# Fitting a minibinder to a Cro/CI family regulator

The surface this binder covers is a patch of helices and loops, where small hydrophobic side chains lie close to positively charged arginines. It belongs to a bacterial Cro/CI family transcriptional regulator, and the 92-residue minibinder starts out resting on it with its first and fourth helices.

Target sequence: MTPEQALEKAILLAGGTSALSRCLGISSQAISQWSVVPAVRVNAVVKATGGKVKANQLRPDVFGAHSAA

Starting binder: SLEEEARKRLYERLVFEAFEDPMADPNNKEFRSFASKLGFAKKSHNKKLKKLIKEVIDEMGDEIVKVMEKEGDIVKGLEKVMKLVMKRALSR

Here is the predicted structure of the unmutated complex.
């Protein structure tokens, strides 16, 4: 699952962009312009999905397991 | 080290990324107040405001790394650094 797909799943689970915007306290226009969840918003989005979408799915570049290299 | 420089650049990028939706949101009272105090209340000033924020982030580079690593939680660290960046910008 790509970070873009994880955002789409999070929006669906929250009940749509408007519902997610109310959970986060930001405009739905701001969410609609995201291609991926900003790192600072990750915990709020995880909470909005009831934990069904995880931080490392939303931003694997930040929260993913790093290779040793 | 290269690893330390890469981590610093990542944190700086994530902090700057964190300001994008507050800046785009006319209903974010905290950010609008901050922008107004700097004299950048109008949308025509957003380019200058972005430049100022980036300059402050660059100035704070090593301090940002210390706060992020001490906090341990990336999201909480970013929230703390955003407040520090705004405070530093207002004191310039």
């Amino acid at each position: 699952m790509t970070p873009e797909q994880a955002l789409e799943k999070a929006i669906l689970l929250a009940g749509g962009t408007s519902a997610l915007s109310r959970c986060l306290g930001i405009s739905s226009q701001a969410i609609s312009q995201w291609s991926v969840v900003p790192a600072v918003r990750v915990n709020a989005v995880v909470k909005a999905t009831g934990g069904k979408v995880k931080a490392n799915q939303l931003r694997p570049d930040v929260f993913g397991a790093h290779s040793a290299a | 080290s290269l690893e330390e420089e890469a981590r610093k650049r990542l944190y700086e990028r994530l902090v700057f990324e964190a300001f994008e939706d507050p800046m785009a949101d006319p209903n974010n009272k905290e950010f609008r107040s901050f922008a107004s105090k700097l004299g950048f209340a109008k949308k025509s000033h957003n380019k200058k405001l972005k430049k100022l924020i980036k300059e402050v982030i660059d100035e704070m580079g090593d301090e940002i790394v210390k706060v992020m690593e001490k906090e341990g939680d990336i999201v909480k660290g970013l929230e703390k650094v955003m407040k520090l960046v705004m405070k530093r910008a207002l004191s310039r």

All structures and binding changes here come from a computational model judging predicted interfaces, not from measurements. Each step mutates the working design, meaning the best binder so far.

## Helix 1 and its neighbours

Does the L10->R, F16->M, N46->F variant retain less affinity than the starting binder? No, its predicted affinity is about the same. L10 has no lasting contact, whereas R10 hydrogen bonds to the backbone of target V62. Meanwhile, binder L14 loses its contact with target A39, and positions 16 and 46 stay off the interface. The mutations are not kept.

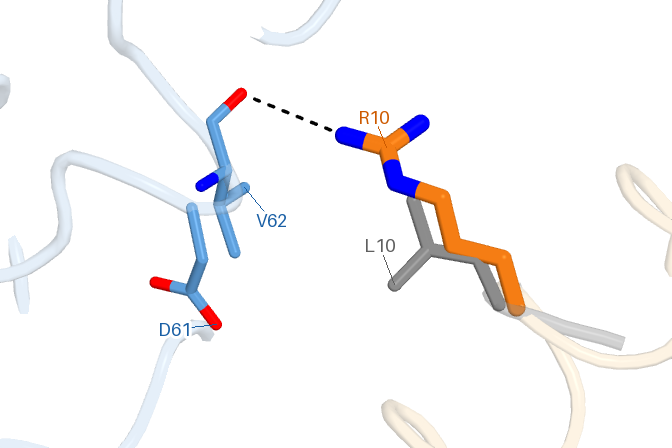
L10->R near target D61 and V62, with the old side chain gray, the new one orange and target residues blue. Only one of the repeated predictions is pictured each time, with dashes for its possible hydrogen bonds; some don't hold up in repeat predictions, and the text doesn't count them.

Do D21->W, D25->F and V75->N hurt binding? Yes, the prediction is much worse, and the model cannot place the binder reliably. Originally, D21 forms a salt bridge with target R41, loop residue D25 grazes target I26 and S27, and V75 on helix 4 rests against target V40 and N43. Lost charge, added bulk or poorer packing could each be responsible.

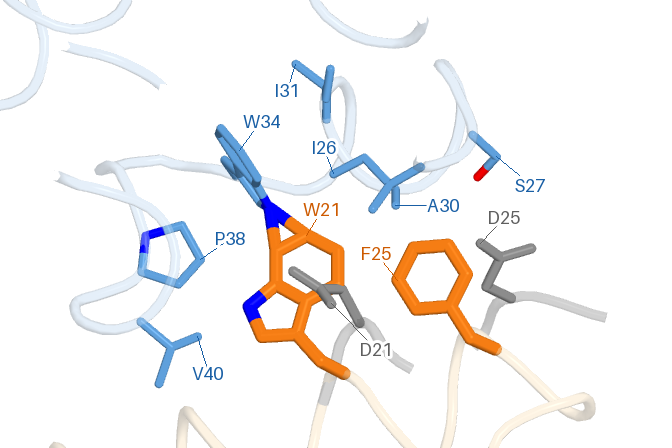
D21->W and D25->F among target residues including I26, S27, W34 and P38.

How would E17->R, L78->F and M82->G change the interaction? They are predicted to weaken it sharply, leaving no trustworthy pose. E17 pairs with target R59, which an arginine would probably repel. But L78 also covers target A39 and V40, and M82 brushes that valine, so the blame cannot be assigned to one mutation.

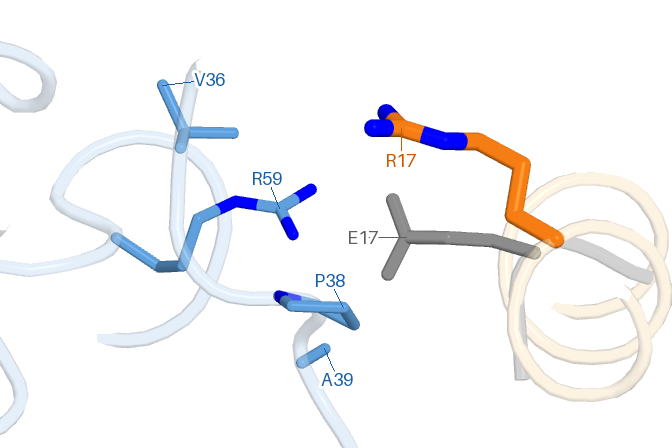
E17->R laid onto the earlier pose, beside target V36, P38, A39 and R59.

## Helix 4 and the edges of the interface

Is L78->G alone deleterious? Yes, severely so in the model, which finds no convincing way to dock it. Leucine reaches from helix 4 onto the nonpolar target residues A39 and V40. Glycine has no side chain to cover them, and its flexibility may also destabilize the helix.

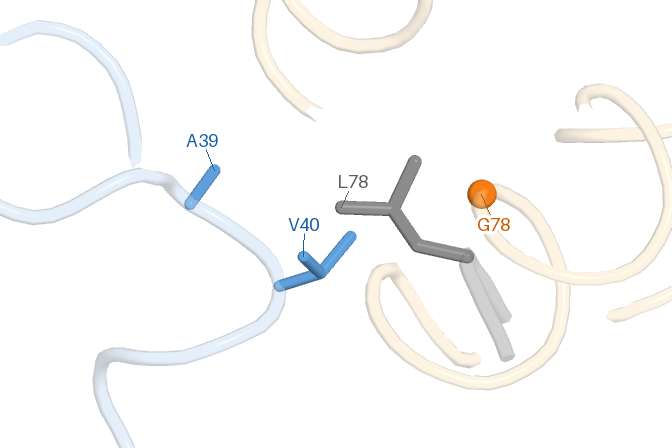
L78->G opposite target A39 and V40.

Would you expect I53->V, I74->P and V75->E to loosen the binder's hold? Yes, the predicted hold loosens. Position 53 is off the interface, and P74 meets target V62 and F63 just as isoleucine does. E75 still touches target V40 and gains hydrogen bonds to target N43. The contacts do not explain the loss, though proline may strain the helix, and partly burying a charge may be costly.

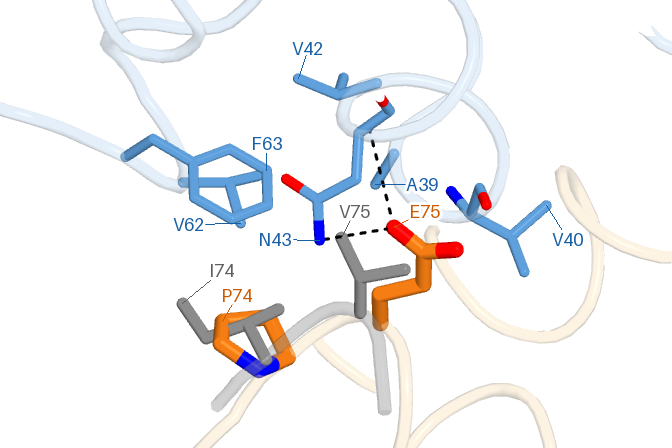
V75->E and I74->P with target residues including V40, N43, V62 and F63.

Does the L10->R, F19->L, N27->E variant retain less affinity than the working design? No, computed affinity is roughly level. R10 hydrogen bonds to the backbone of target D61 and V62, E27 newly meets target S27, and position 19 stays out of contact. Binder D21 and D25 pick up target P38 and A30 respectively, while binder L14 lets go of target A39. The added contacts bring no clear benefit, so the starting design stays.

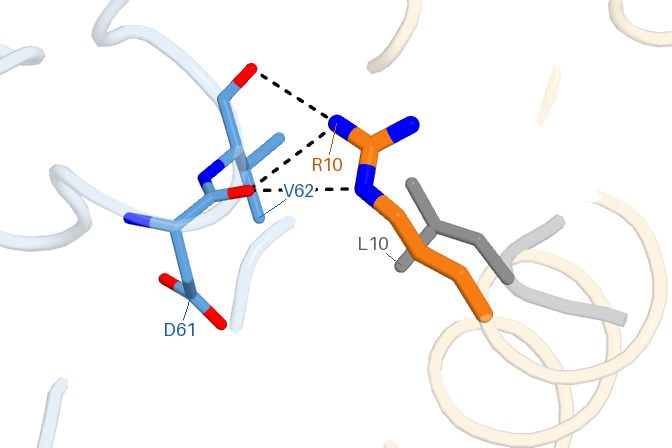
L10->R alongside target D61 and V62.

Do D25->N, V75->A and A89->M hurt binding? Yes, modelled binding suffers. A75 still lies against target V40 and N43, N25 only skims target S27, and position 89 remains clear of the target. A smaller hydrophobic side chain at 75 or the missing charge at 25 could account for the decline.

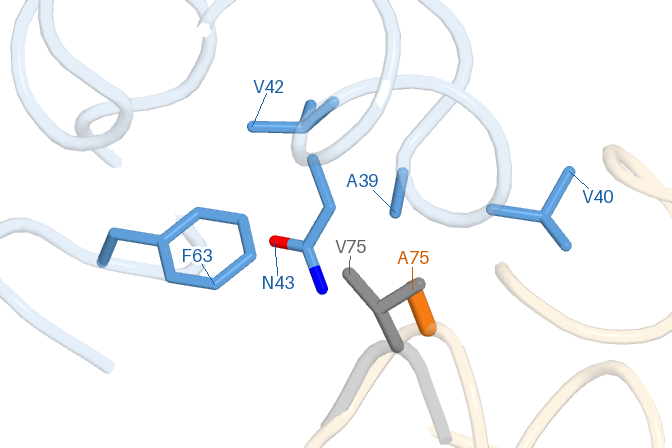
V75->A facing target residues including V40 and N43.

## Along helix 1

How would E17->I change the interaction? It is predicted to weaken it greatly. The glutamate lies against target P38, hydrogen bonds to the backbone of target A39 and forms a salt bridge with target R59. Isoleucine's side chain can make neither polar interaction. The binder adopts a different pose, with I17 only grazing target R59, D61 and V62.

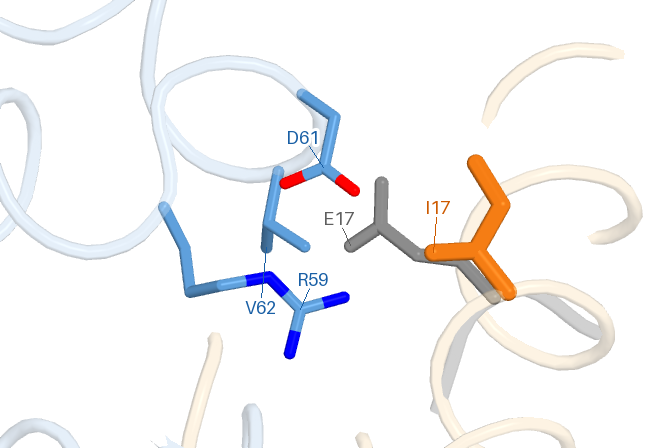
E17->I near target R59, D61 and V62, with the old binder laid onto the new pose.

Is the combination of L10->R, N27->E and F40->L deleterious? No, it is predicted to be advantageous, and all three mutations enter the working design. R10 again bonds to the backbone of target D61 and V62, and E27 lightly touches target S27. Binder A24 and D25 settle against target Q33 and A30 respectively, though binder L14 loses target A39.

The earlier, neutral combination differs only in carrying F19->L instead of F40->L. Neither binder position steadily contacts the target, so the benefit of leucine at 40, or of keeping phenylalanine at 19, is presumably indirect.

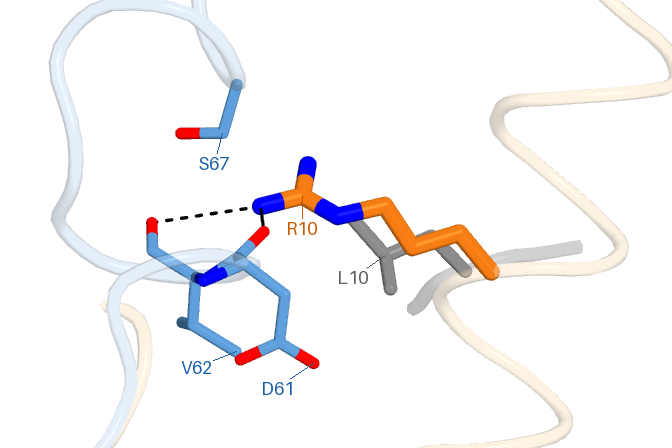
L10->R with target D61, V62 and S67.

Would you expect E17->L to loosen the hold? Yes, the modelled hold is far looser. The pose shifts, and L17 rests on target D61 instead of making the glutamate's contacts. Binder D21 takes over those with target P38, A39 and R59, while binder A18 comes off target V40. This suggests that the site strongly favours a carboxylate, even at the cost of displacing the helix.

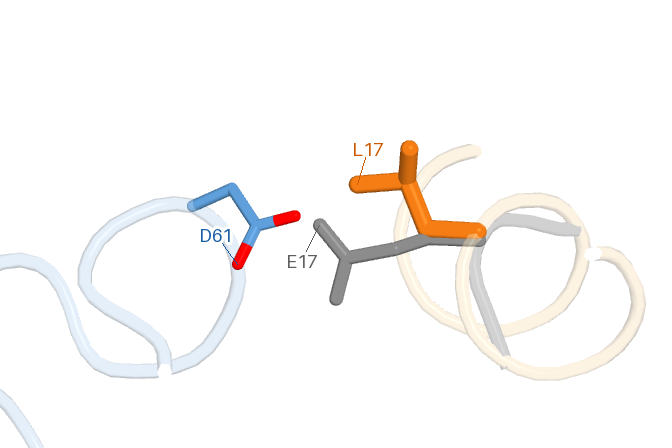
E17->L beside target D61, with the old binder laid onto the new pose.

## Where helix 1 meets the loop

Does the D25->T variant retain less affinity? Yes, much less is predicted. In the working design, D25 now hydrogen bonds to both the backbone and side chain of target S27 and sits against target A30. Threonine trades these for contact with target I26, and binder D21 and A24 lose packing too. A hydroxyl seems a poor substitute for the carboxylate in holding this loop.

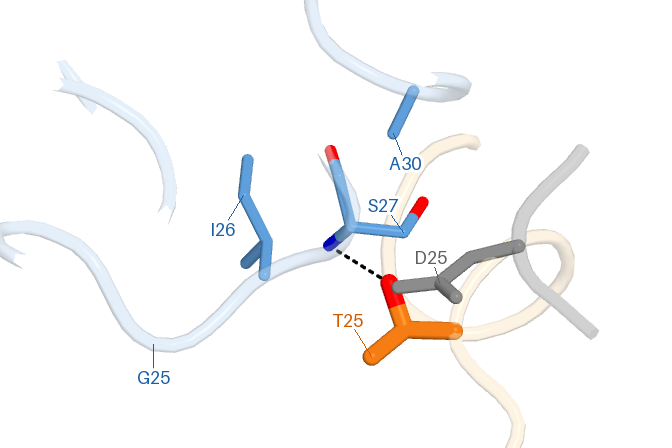
D25->T next to target G25, I26, S27 and A30.

Does D25->F hurt binding? Yes, badly, according to the model. Phenylalanine cannot reproduce the hydrogen bonds to target S27 and finds no stable contact of its own. Binder D21 again loses target A30, and binder A24 loses target Q33, supporting the idea that the aspartate helps position its neighbours.

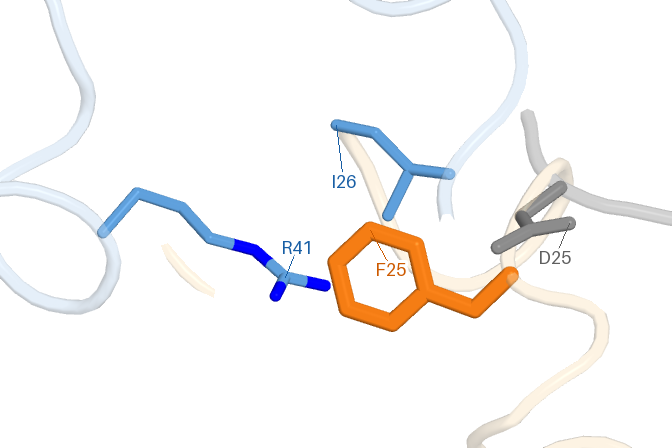
D25->F with target I26 and R41, the old binder laid onto the new pose.

How would E20->H, D21->N and E79->D change the interaction? They would weaken it drastically in the model, leaving the pose uncertain. E20 and E79 only brush target Q33 and V40 respectively. D21 does more, lying against target A30 and W34, hydrogen bonding to that tryptophan and pairing with target R41. Losing its charge is the likeliest cause, although this step does not isolate it.

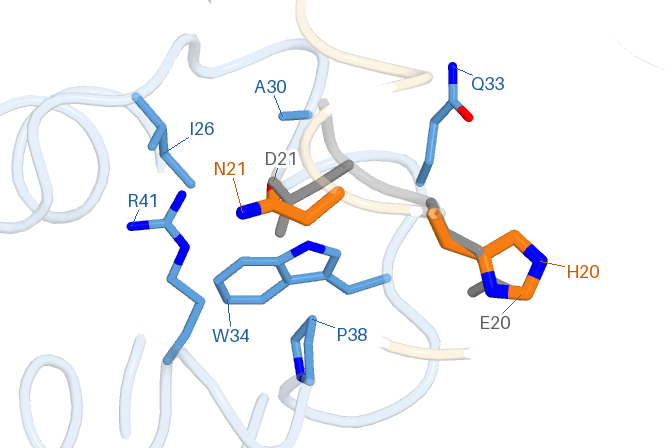
D21->N and E20->H among target residues including A30, Q33, W34 and R41.

Is P22->A deleterious? No, predicted binding improves greatly, and the mutation joins the working design. Proline just grazes target R41, and alanine has no persistent contact. Next door, binder D21 shifts its packing from target A30 and W34 to target P38. These contacts hardly explain so large a gain. Alanine restores the backbone NH that proline lacks, which may let the end of helix 1 sit better.

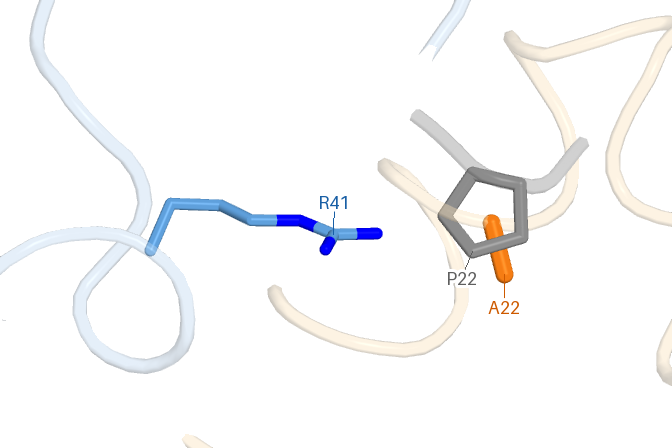
P22->A near target R41.

## Across the two contact helices

Would you expect R10->K to loosen the hold? No, the predicted hold is essentially unchanged. Lysine, also long and positively charged, makes the same hydrogen bond to the backbone of target D61. The working design keeps its arginine.

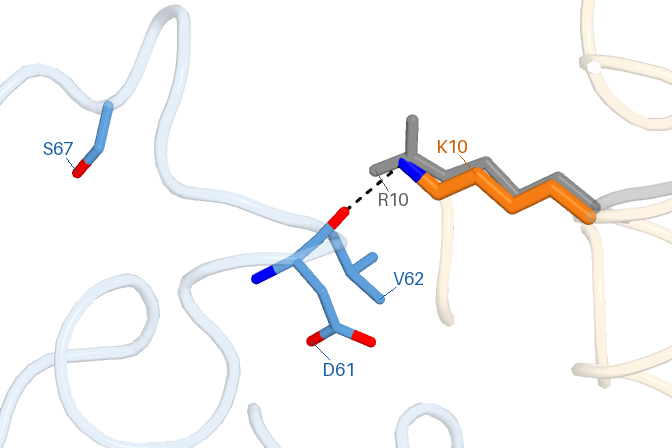
R10->K beside target D61, V62 and S67.

Does the reversal R10->L leave less affinity? No, computed affinity stays about the same. The bond to target D61 disappears, while binder L14 regains target A39. R10 is retained, but it probably contributes little to the earlier gain.

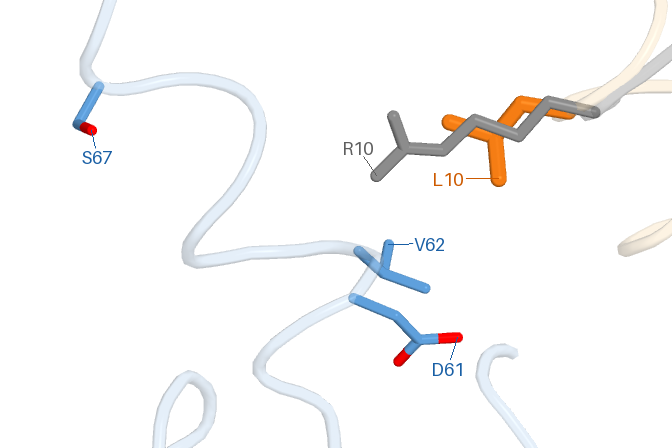
R10->L near target D61, V62 and S67.

Do A18->G, P26->A and V75->E hurt binding? Yes, the predicted loss is large. G18 keeps only a trace of alanine's contact with target V40, and A26 gives up proline's packing against target Q29 for a light touch on target S27. E75 still meets target V40 and N43, but puts a charge beside a nonpolar side chain. Any of these could contribute.

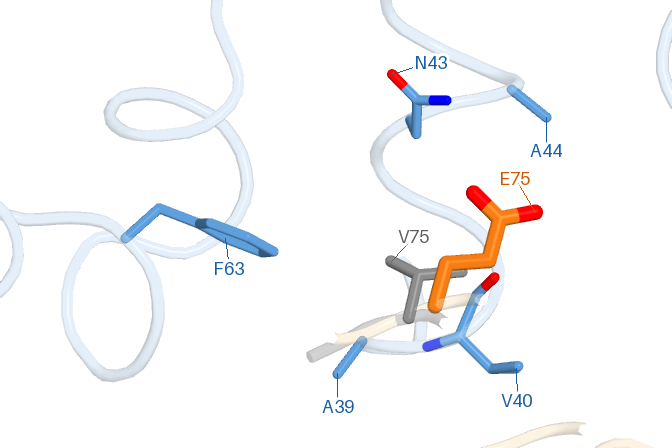
V75->E opposite target residues including A39, V40 and N43.

## What this surface wants

The best design carries L10->R, P22->A, N27->E and F40->L. It is predicted to bind far better than the start, with a confidently modelled interface.

Final binder: SLEEEARKRRYERLVFEAFEDAMADPENKEFRSFASKLGLAKKSHNKKLKKLIKEVIDEMGDEIVKVMEKEGDIVKGLEKVMKLVMKRALSR

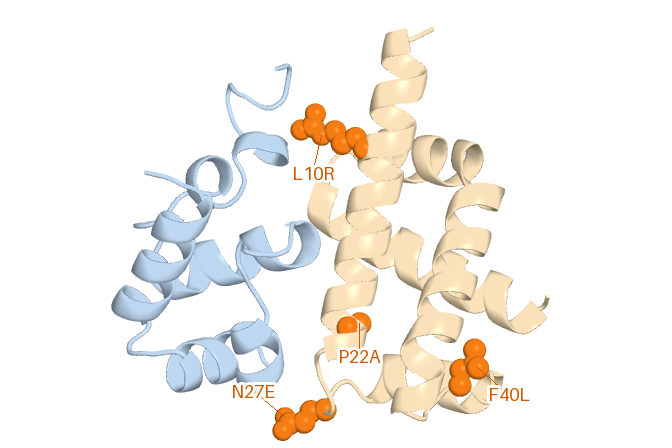
The final complex, with the target pale blue, the binder pale orange and side chains that differ from the start as orange spheres.

The predictions favour carboxylates at three binder positions: E17 for target R59 and the A39 backbone, D25 for target S27, and D21 for target R41 and W34. Single mutations support the first two, while the case for D21 rests on combined changes.

They also favour nonpolar cover for target A39, V40, V62 and F63, supplied by binder L14, A18, I74, V75 and, most clearly, L78. Alanine is strongly preferred to proline at binder position 22, whereas position 10 accepts arginine, lysine or leucine.

The model argues against hydrophobic replacements for binder E17, threonine or phenylalanine at 25, and glycine at 78. Less certainly, because the mutations come in groups, it also disfavours neutralizing D21 and making V75 smaller, polar or charged.